The target is a response regulatory domain-containing protein from Alphaproteobacteria, and the chain used here may be one domain of the full protein. Its sequence is: MSQHAGPVLVVDDDDAVRNSLKFALELEGLSVRLYKGAAEILAEADLPRHGCLVIDDAVAGMDGIELVRQLRQRQIRYPAILITSRANHRLRGKAPCPAFQTVLEKPLQDGRLLDSIHLALATVPADLRETP

The site centres on a target helix running from D15 to E28, which offers the hydrophobic side chains of V17, L21, F23, A24, L25 and L27 among polar and charged neighbours. Around it lie the acidic D13 and D14, the strand residues D56 and I83, and a loop bearing K106 and L108. All structures and binding effects described here are computed from modelled interfaces, and none is measured.

The starting design is a 91-residue minibinder with this sequence: GRAALDLRARVGGNTVPLQRLDDPGAIYEMRARRPSEPPAPDRVVRVRLPLDDRAAGVAVLRRDLRRLVADHPNLQPPVERFLEYFAAVVQ

Predicted complex (target, then binder):
């Protein structure tokens, strides 16, 4: 499978989750950057202009929305996928959340995460589409 | 601390980046830290994942990780989380 534009940026404080996603996504031909939490990704000076953000709600809840907001303040508009547990009621489809292109509820069904990532990487933010 | 899994790819005894997954000699090692015992060597599971038969490779990985958990039950939570996310991507 050919590599698409930009890396997948995974934000999760669980070593097992980060390592699993890196291994699996790289097997699918995608490049991956790993972050333990919002502070680490926000501290990185050389974030790529294009990519797909994957946030697990063990970290993300309100922190994930705030992360996306702070990236947008820096003119970084990654399409973002939230992975959420049923325990996080605030995000379970009750309110529109423009911060996330896709919200996936655990347990994850085979193929939905990868399909969502491919969709996100194929989506060019409007401000990038108009730049030569 | 928490039990953790760290996965590596090795070719000929050397650690290589995971994005070079077309190497048929790659051996994937998983290292597990024990959270509360005196220092001991990491536990290593070695898996060879043939790229032309991913289902077989995934089945071997699940089997080997289940064997690791049978010997080290404190690793069950991180192993189950690893497998859940791995299966969500690799079919």
């Amino acid at each position: 499978m050919s590599q698409h534009a930009g890396p997948v940026l995974v934000v999760d404080d669980d070593d097992a989750v980060r390592n699993s996603l890196k291994f699996a996504l790289e097997l699918e031909g995608l490049s991956v950057r790993l972050y333990k939490g919002a502070a680490e990704i926000l501290a990185e000076a050389d974030l790529p202009r294009h990519g797909c953000l994957v946030i697990d709600d063990a970290v993300a809840g309100m922190d994930g929305i705030e992360l996306v907001r702070q990236l947008r303040q820096r003119q970084i508009r990654y399409p973002a996928i939230l992975i959420t547990s049923r325990a996080n009621h605030r995000l379970r489809g009750k309110a529109p959340c423009p911060a996330f292109q896709t919200v996936l509820e655990k347990p994850l069904q085979d193929g939905r995460l990868l399909d969502s990532i491919h969709l996100a990487l194929a989506t060019v933010p409007a401000d990038l589409r108009e730049t030569p | 601390g928490r039990a953790a899994l760290d996965l590596r790819a090795r070719v000929g005894g050397n650690t290589v980046p995971l994005q070079r997954l077309d190497d048929p000699g790659a051996i994937y090692e998983m290292r597990a830290r024990r959270p509360s015992e005196p220092p001991a060597p990491d536990r290593v599971v070695r898996v060879r994942l043939p790229l032309d038969d991913r289902a077989a490779g995934v089945a071997v990985l699940r089997r080997d990780l289940r064997r690791l958990v049978a010997d080290h039950p404190n690793l069950q939570p991180p192993v189950e989380r690893f497998l859940e996310y791995f299966a969500a991507v690799v079919q």

It meets the site with its second helix and several strand and loop residues. Each mutant changes the binder and is compared with the baseline, the best design up to that point.

E29D shortens an acidic side chain in the binder's third strand, where E29 has no stable contact with the target. The mutant is predicted to bind more tightly and becomes the baseline. The side chain of D29 also finds no steady partner. Elsewhere, binder F82 gains packing against target F23, while binder R54 loses a hydrogen bond to the backbone of target L27. The benefit may come from a small adjustment in how the binder sits, but the contacts do not establish a cause.

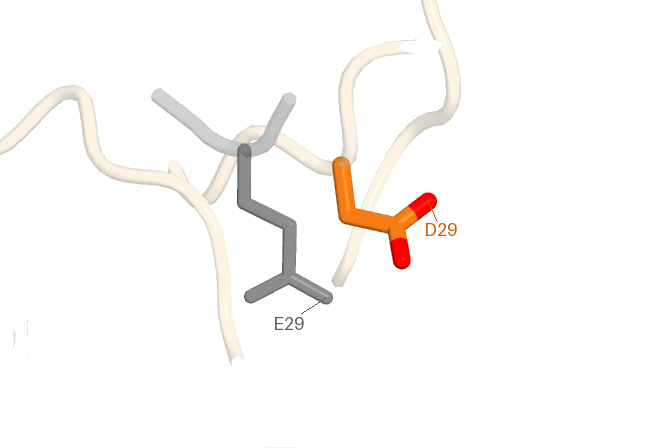
E29D, with no target residue near enough to draw; in the close-ups the old side chain is gray, the new one orange and target residues blue. In every panel, a dashed line is a polar contact in that particular model; the description keeps to bonds found in a majority of the models.

F86Y adds a hydroxyl to a ring in the binder's second helix. F86 rests against target F23, A24 and L27 and takes part in a backbone hydrogen bond with target S20. The change is predicted to impair binding severely and is discarded. The mutant cannot be placed reliably on the target, so its contacts are unknown. The ring's surroundings are largely nonpolar, and a hydroxyl there would probably be crowded or stripped of water without gaining a partner.

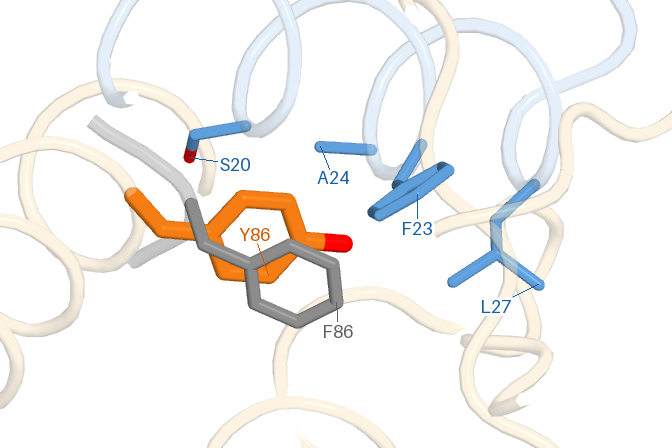
F86Y laid onto the baseline pose, with target S20, F23, A24 and L27.

G12E places an acidic side chain in a binder loop, where the glycine makes no lasting contact with the target. This mutant ranks far higher and becomes the baseline, so E29D and G12E are both carried forward. E12 itself stays away from the target, yet binder L5 now lies against target F23, and binder Y28 packs on target K22 and hydrogen-bonds to target E26. Replacing glycine restricts the backbone, which could help to position the neighbouring strands, although such an indirect effect is only an inference.

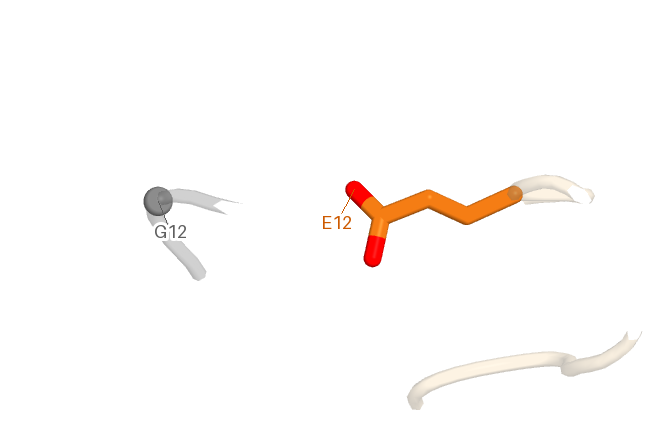
G12E, with the previous binder laid onto the new pose and no target residue near enough to draw.

Y85M exchanges an aromatic residue in the second helix for a flexible, nonpolar one. In the baseline, Y85 packs against target V17 and L21 and hydrogen-bonds to target D56 and K106. The change is predicted to be neutral, and tyrosine is retained. M85 gives up the hydrogen bonds but touches target V17, S20, L21 and L108. Its broader packing plausibly makes up for the lost polar interactions.

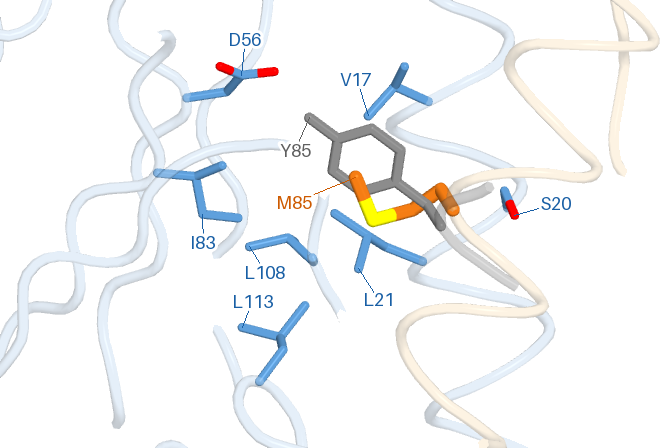
Y85M among target V17, S20, L21, D56, I83, L108 and L113.

Y85Q puts an amide in place of the same tyrosine, which spans the target's nonpolar V17 and L21 and its charged D56 and K106. Binding is predicted to be much weaker, and the baseline stands. No dependable model of the complex emerges. Glutamine is about as long as methionine and can form hydrogen bonds, so the result suggests that polar groups cannot substitute for hydrophobic contact in this pocket.

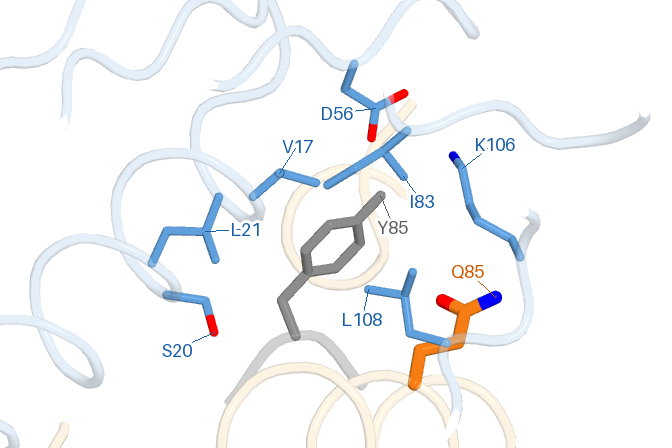
Y85Q laid onto the baseline pose, with target V17, S20, L21, D56, I83, K106 and L108.

L5V shortens a leucine in the binder's first strand that leans on target F23. The mutant ranks about level with the baseline and is not adopted. V5 only grazes target L27, and binder F86 loses its contact with that residue, while binder R20 comes to rest against target F23. Since several other binder residues also cover F23, the leucine's share is probably dispensable.

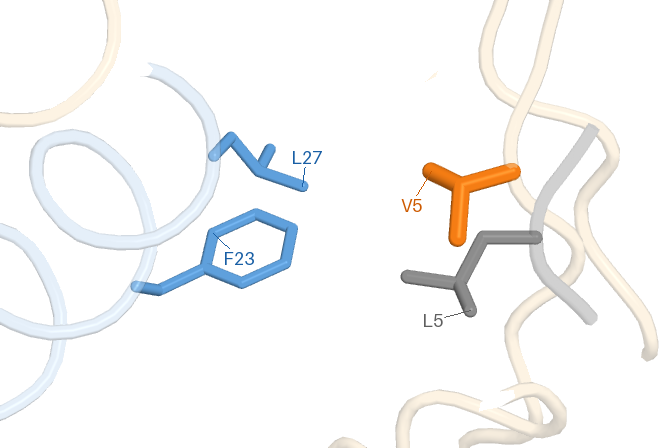
L5V beside target F23 and L27.

Y28I replaces a tyrosine in the third strand with a smaller, branched side chain. Y28 lies across target N19, K22 and F23 and hydrogen-bonds to target E26. The change is predicted to be strongly deleterious and is dropped. I28 keeps no steady hold on the target, and the losses spread: binder L18 no longer packs on target F23, binder R31 on target D15, or binder F82 on target N19. The tyrosine appears to brace the sheet against the target helix, though this mutant cannot separate the role of the ring from that of the hydroxyl.

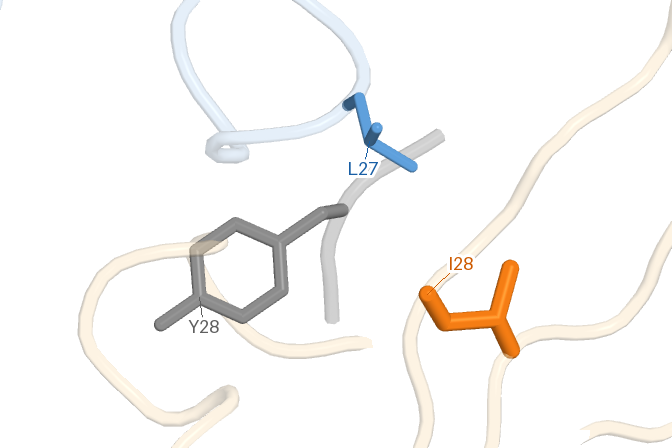
Y28I, with the baseline binder laid onto the new pose and target L27 drawn.

V90L enlarges a residue at the end of the second helix, where valine just brushes target A24 and E28. Predicted binding is essentially unchanged, so valine stays. L90 packs against target E28, and binder R20 again meets target F23. Extra hydrocarbon beside a charged residue at the rim of the site presumably buries too little nonpolar surface to matter.

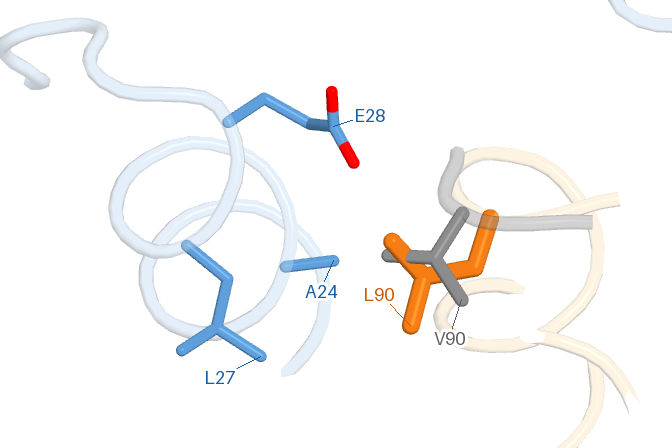
V90L near target A24, L27 and E28.

R33E reverses the charge of a binder loop residue that lies against target D14 and forms a salt bridge with it. The change is predicted neither to improve nor to impair binding appreciably, and it is not kept. E33 has no persistent contact with the target. Exposed salt bridges often contribute little because water competes for both charges, and in the baseline binder R81 also pairs with D14, which may explain the tolerance.

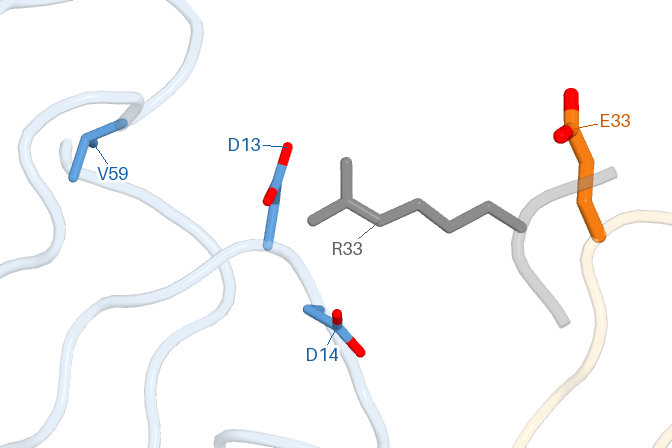
R33E near target D13, D14 and V59.

Y85F removes only the hydroxyl from the tyrosine that packs on target V17 and L21 and hydrogen-bonds to target D56 and K106. The mutant ranks far lower and is set aside. Its position on the target is too uncertain for contacts to be assigned. Hydrophobicity alone is evidently insufficient, yet the hydroxyl is not indispensable, because methionine is tolerated. One reading is that a rigid ring needs a polar tip to sit beside these charged residues, whereas a flexible chain can bend toward nonpolar surface.

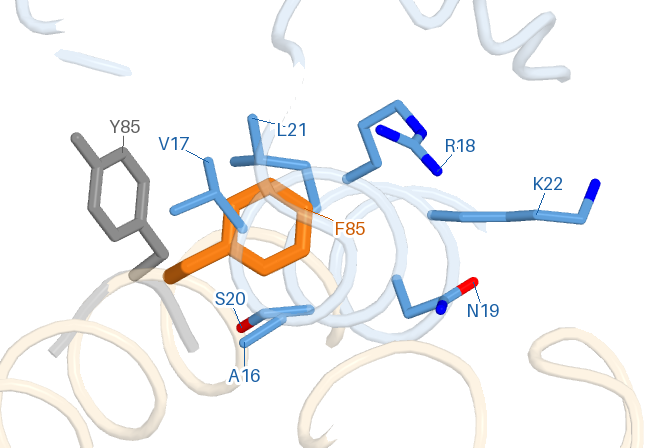
Y85F laid onto the baseline pose, with the target helix from A16 to K22.

L5A cuts the first-strand leucine, which touches target F23, back to a methyl group. The predicted effect is neutral, and the baseline is unchanged. A5 no longer makes steady contact with the target, while binder R20 packs on target F23. As with valine, the surrounding residues seem able to cover this ring without help from position 5.

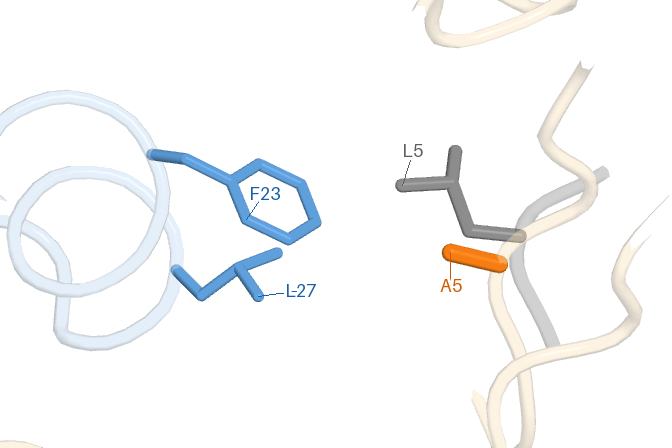
L5A beside target F23 and L27.

L18M substitutes an unbranched side chain for a second-strand leucine that also contacts target F23. The mutant is predicted to bind about as tightly as the baseline and is not carried forward. M18 preserves the contact with F23, as might be expected of an exchange between nonpolar residues of similar size.

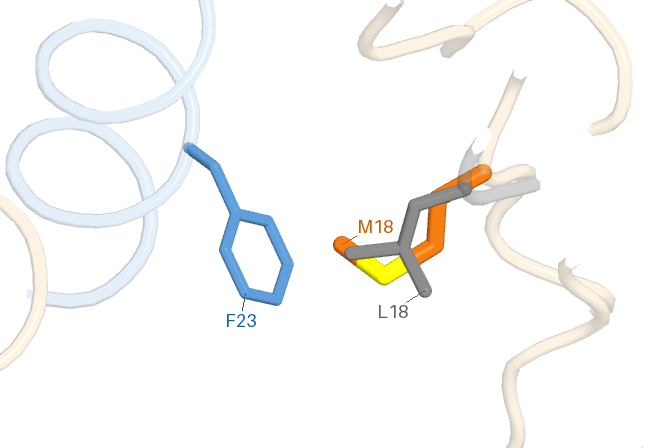
L18M against target F23.

F86Y is now made in the baseline that includes G12E, where F86 still packs on target F23, A24 and L27 and has its backbone hydrogen bond with target S20. Once more the change is predicted to weaken binding greatly, and it is rejected. No trustworthy pose is obtained. The same result in both backgrounds supports the inference that this nonpolar patch accommodates a hydroxyl poorly.

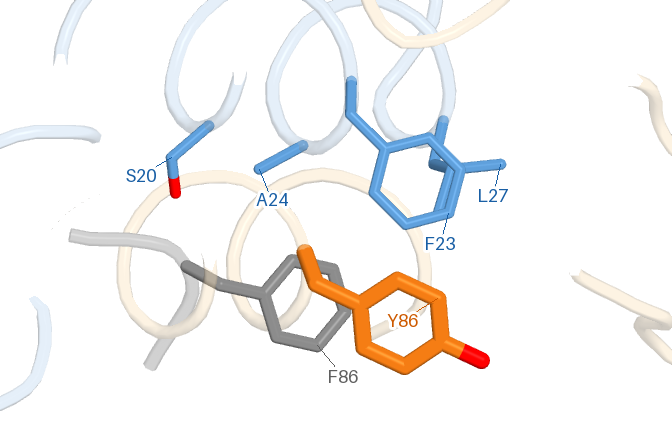
F86Y laid onto the pose of the G12E-containing baseline, with target S20, F23, A24 and L27.

F82S replaces a large ring in the second helix with a small polar group. F82 covers target A16, N19, S20 and F23 and shares a backbone hydrogen bond with S20. The mutant is predicted to bind far more weakly, so phenylalanine remains. The model does not settle on a convincing complex. Serine probably leaves a gap in the middle of the interface, where the ring spans about two turns of the target helix.

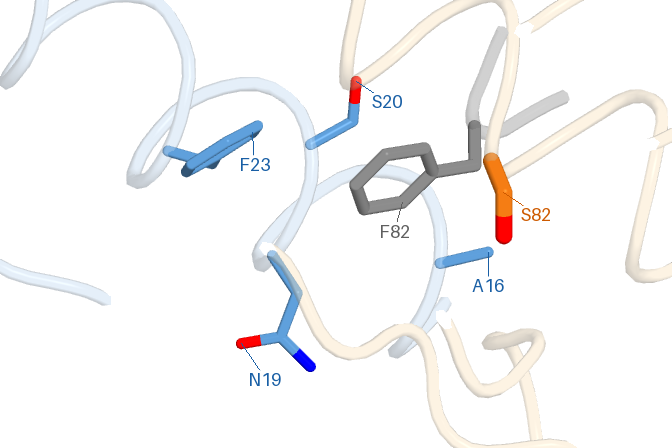
F82S laid onto the baseline pose, with target A16, N19, S20 and F23.

F82Q puts a longer polar side chain in place of the same ring, which packs on target A16, N19, S20 and F23. It ranks far below the baseline and is discarded. Here too the binding arrangement is uncertain. Taken with serine, the result suggests that length and hydrogen-bonding capacity cannot replace a broad nonpolar face, even beside the target's polar N19 and S20.

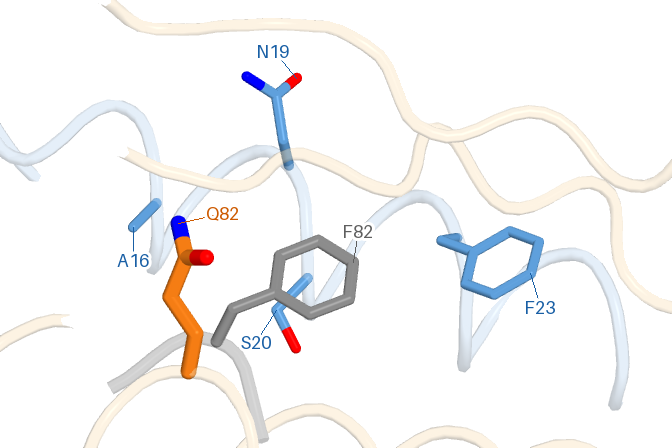
F82Q laid onto the baseline pose, with target A16, N19, S20 and F23.

L5I moves the branch point of the leucine that touches target F23. The ranking hardly shifts, and leucine is kept. I5 maintains the contact with F23, and binder R20 joins it there. Alanine, valine and isoleucine all perform much like leucine, so this position seems to contribute little to predicted binding.

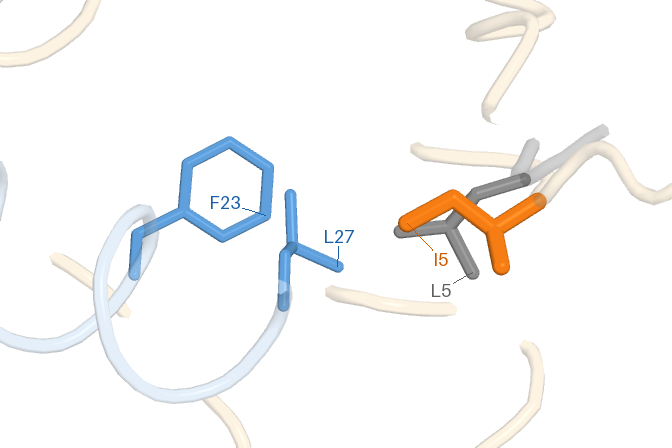
L5I beside target F23 and L27.

The best design overall is G12E+E29D, which ranks far higher than the starting design and has a confidently modelled interface. Its sequence is: GRAALDLRARVEGNTVPLQRLDDPGAIYDMRARRPSEPPAPDRVVRVRLPLDDRAAGVAVLRRDLRRLVADHPNLQPPVERFLEYFAAVVQ

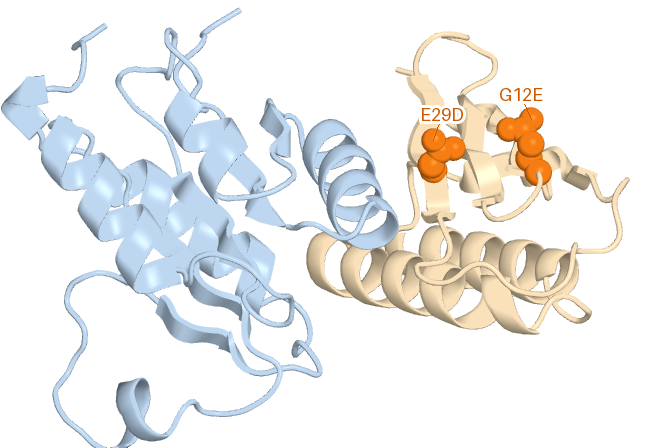
The final complex, with the target in pale blue, the binder in pale orange and the changed side chains, E12 and D29, as orange spheres.

Neither retained side chain has a steady contact of its own, although in the final model D29 takes part in a backbone hydrogen bond with target N19. Positions outside the direct contacts therefore deserve attention, particularly the loop at binder position 12.

For the interface itself, the predictions favor four aromatic binder residues arranged around the target helix. They favor phenylalanine at 82, over target A16, N19, S20 and F23, and at 86, against target F23, A24 and L27. At 28 they favor tyrosine, which lies across target N19, K22 and F23 and reaches E26. At 85 they favor tyrosine, combining packing on target V17 and L21 with hydrogen bonds to D56 and K106, or about equally a flexible methionine. Binder positions 5, 18 and 90 accept the nonpolar alternatives tried, and the salt bridge from position 33 appears optional. The changes predicted to be worth avoiding are serine or glutamine at 82, an added hydroxyl at 86, isoleucine at 28, and glutamine or phenylalanine at 85.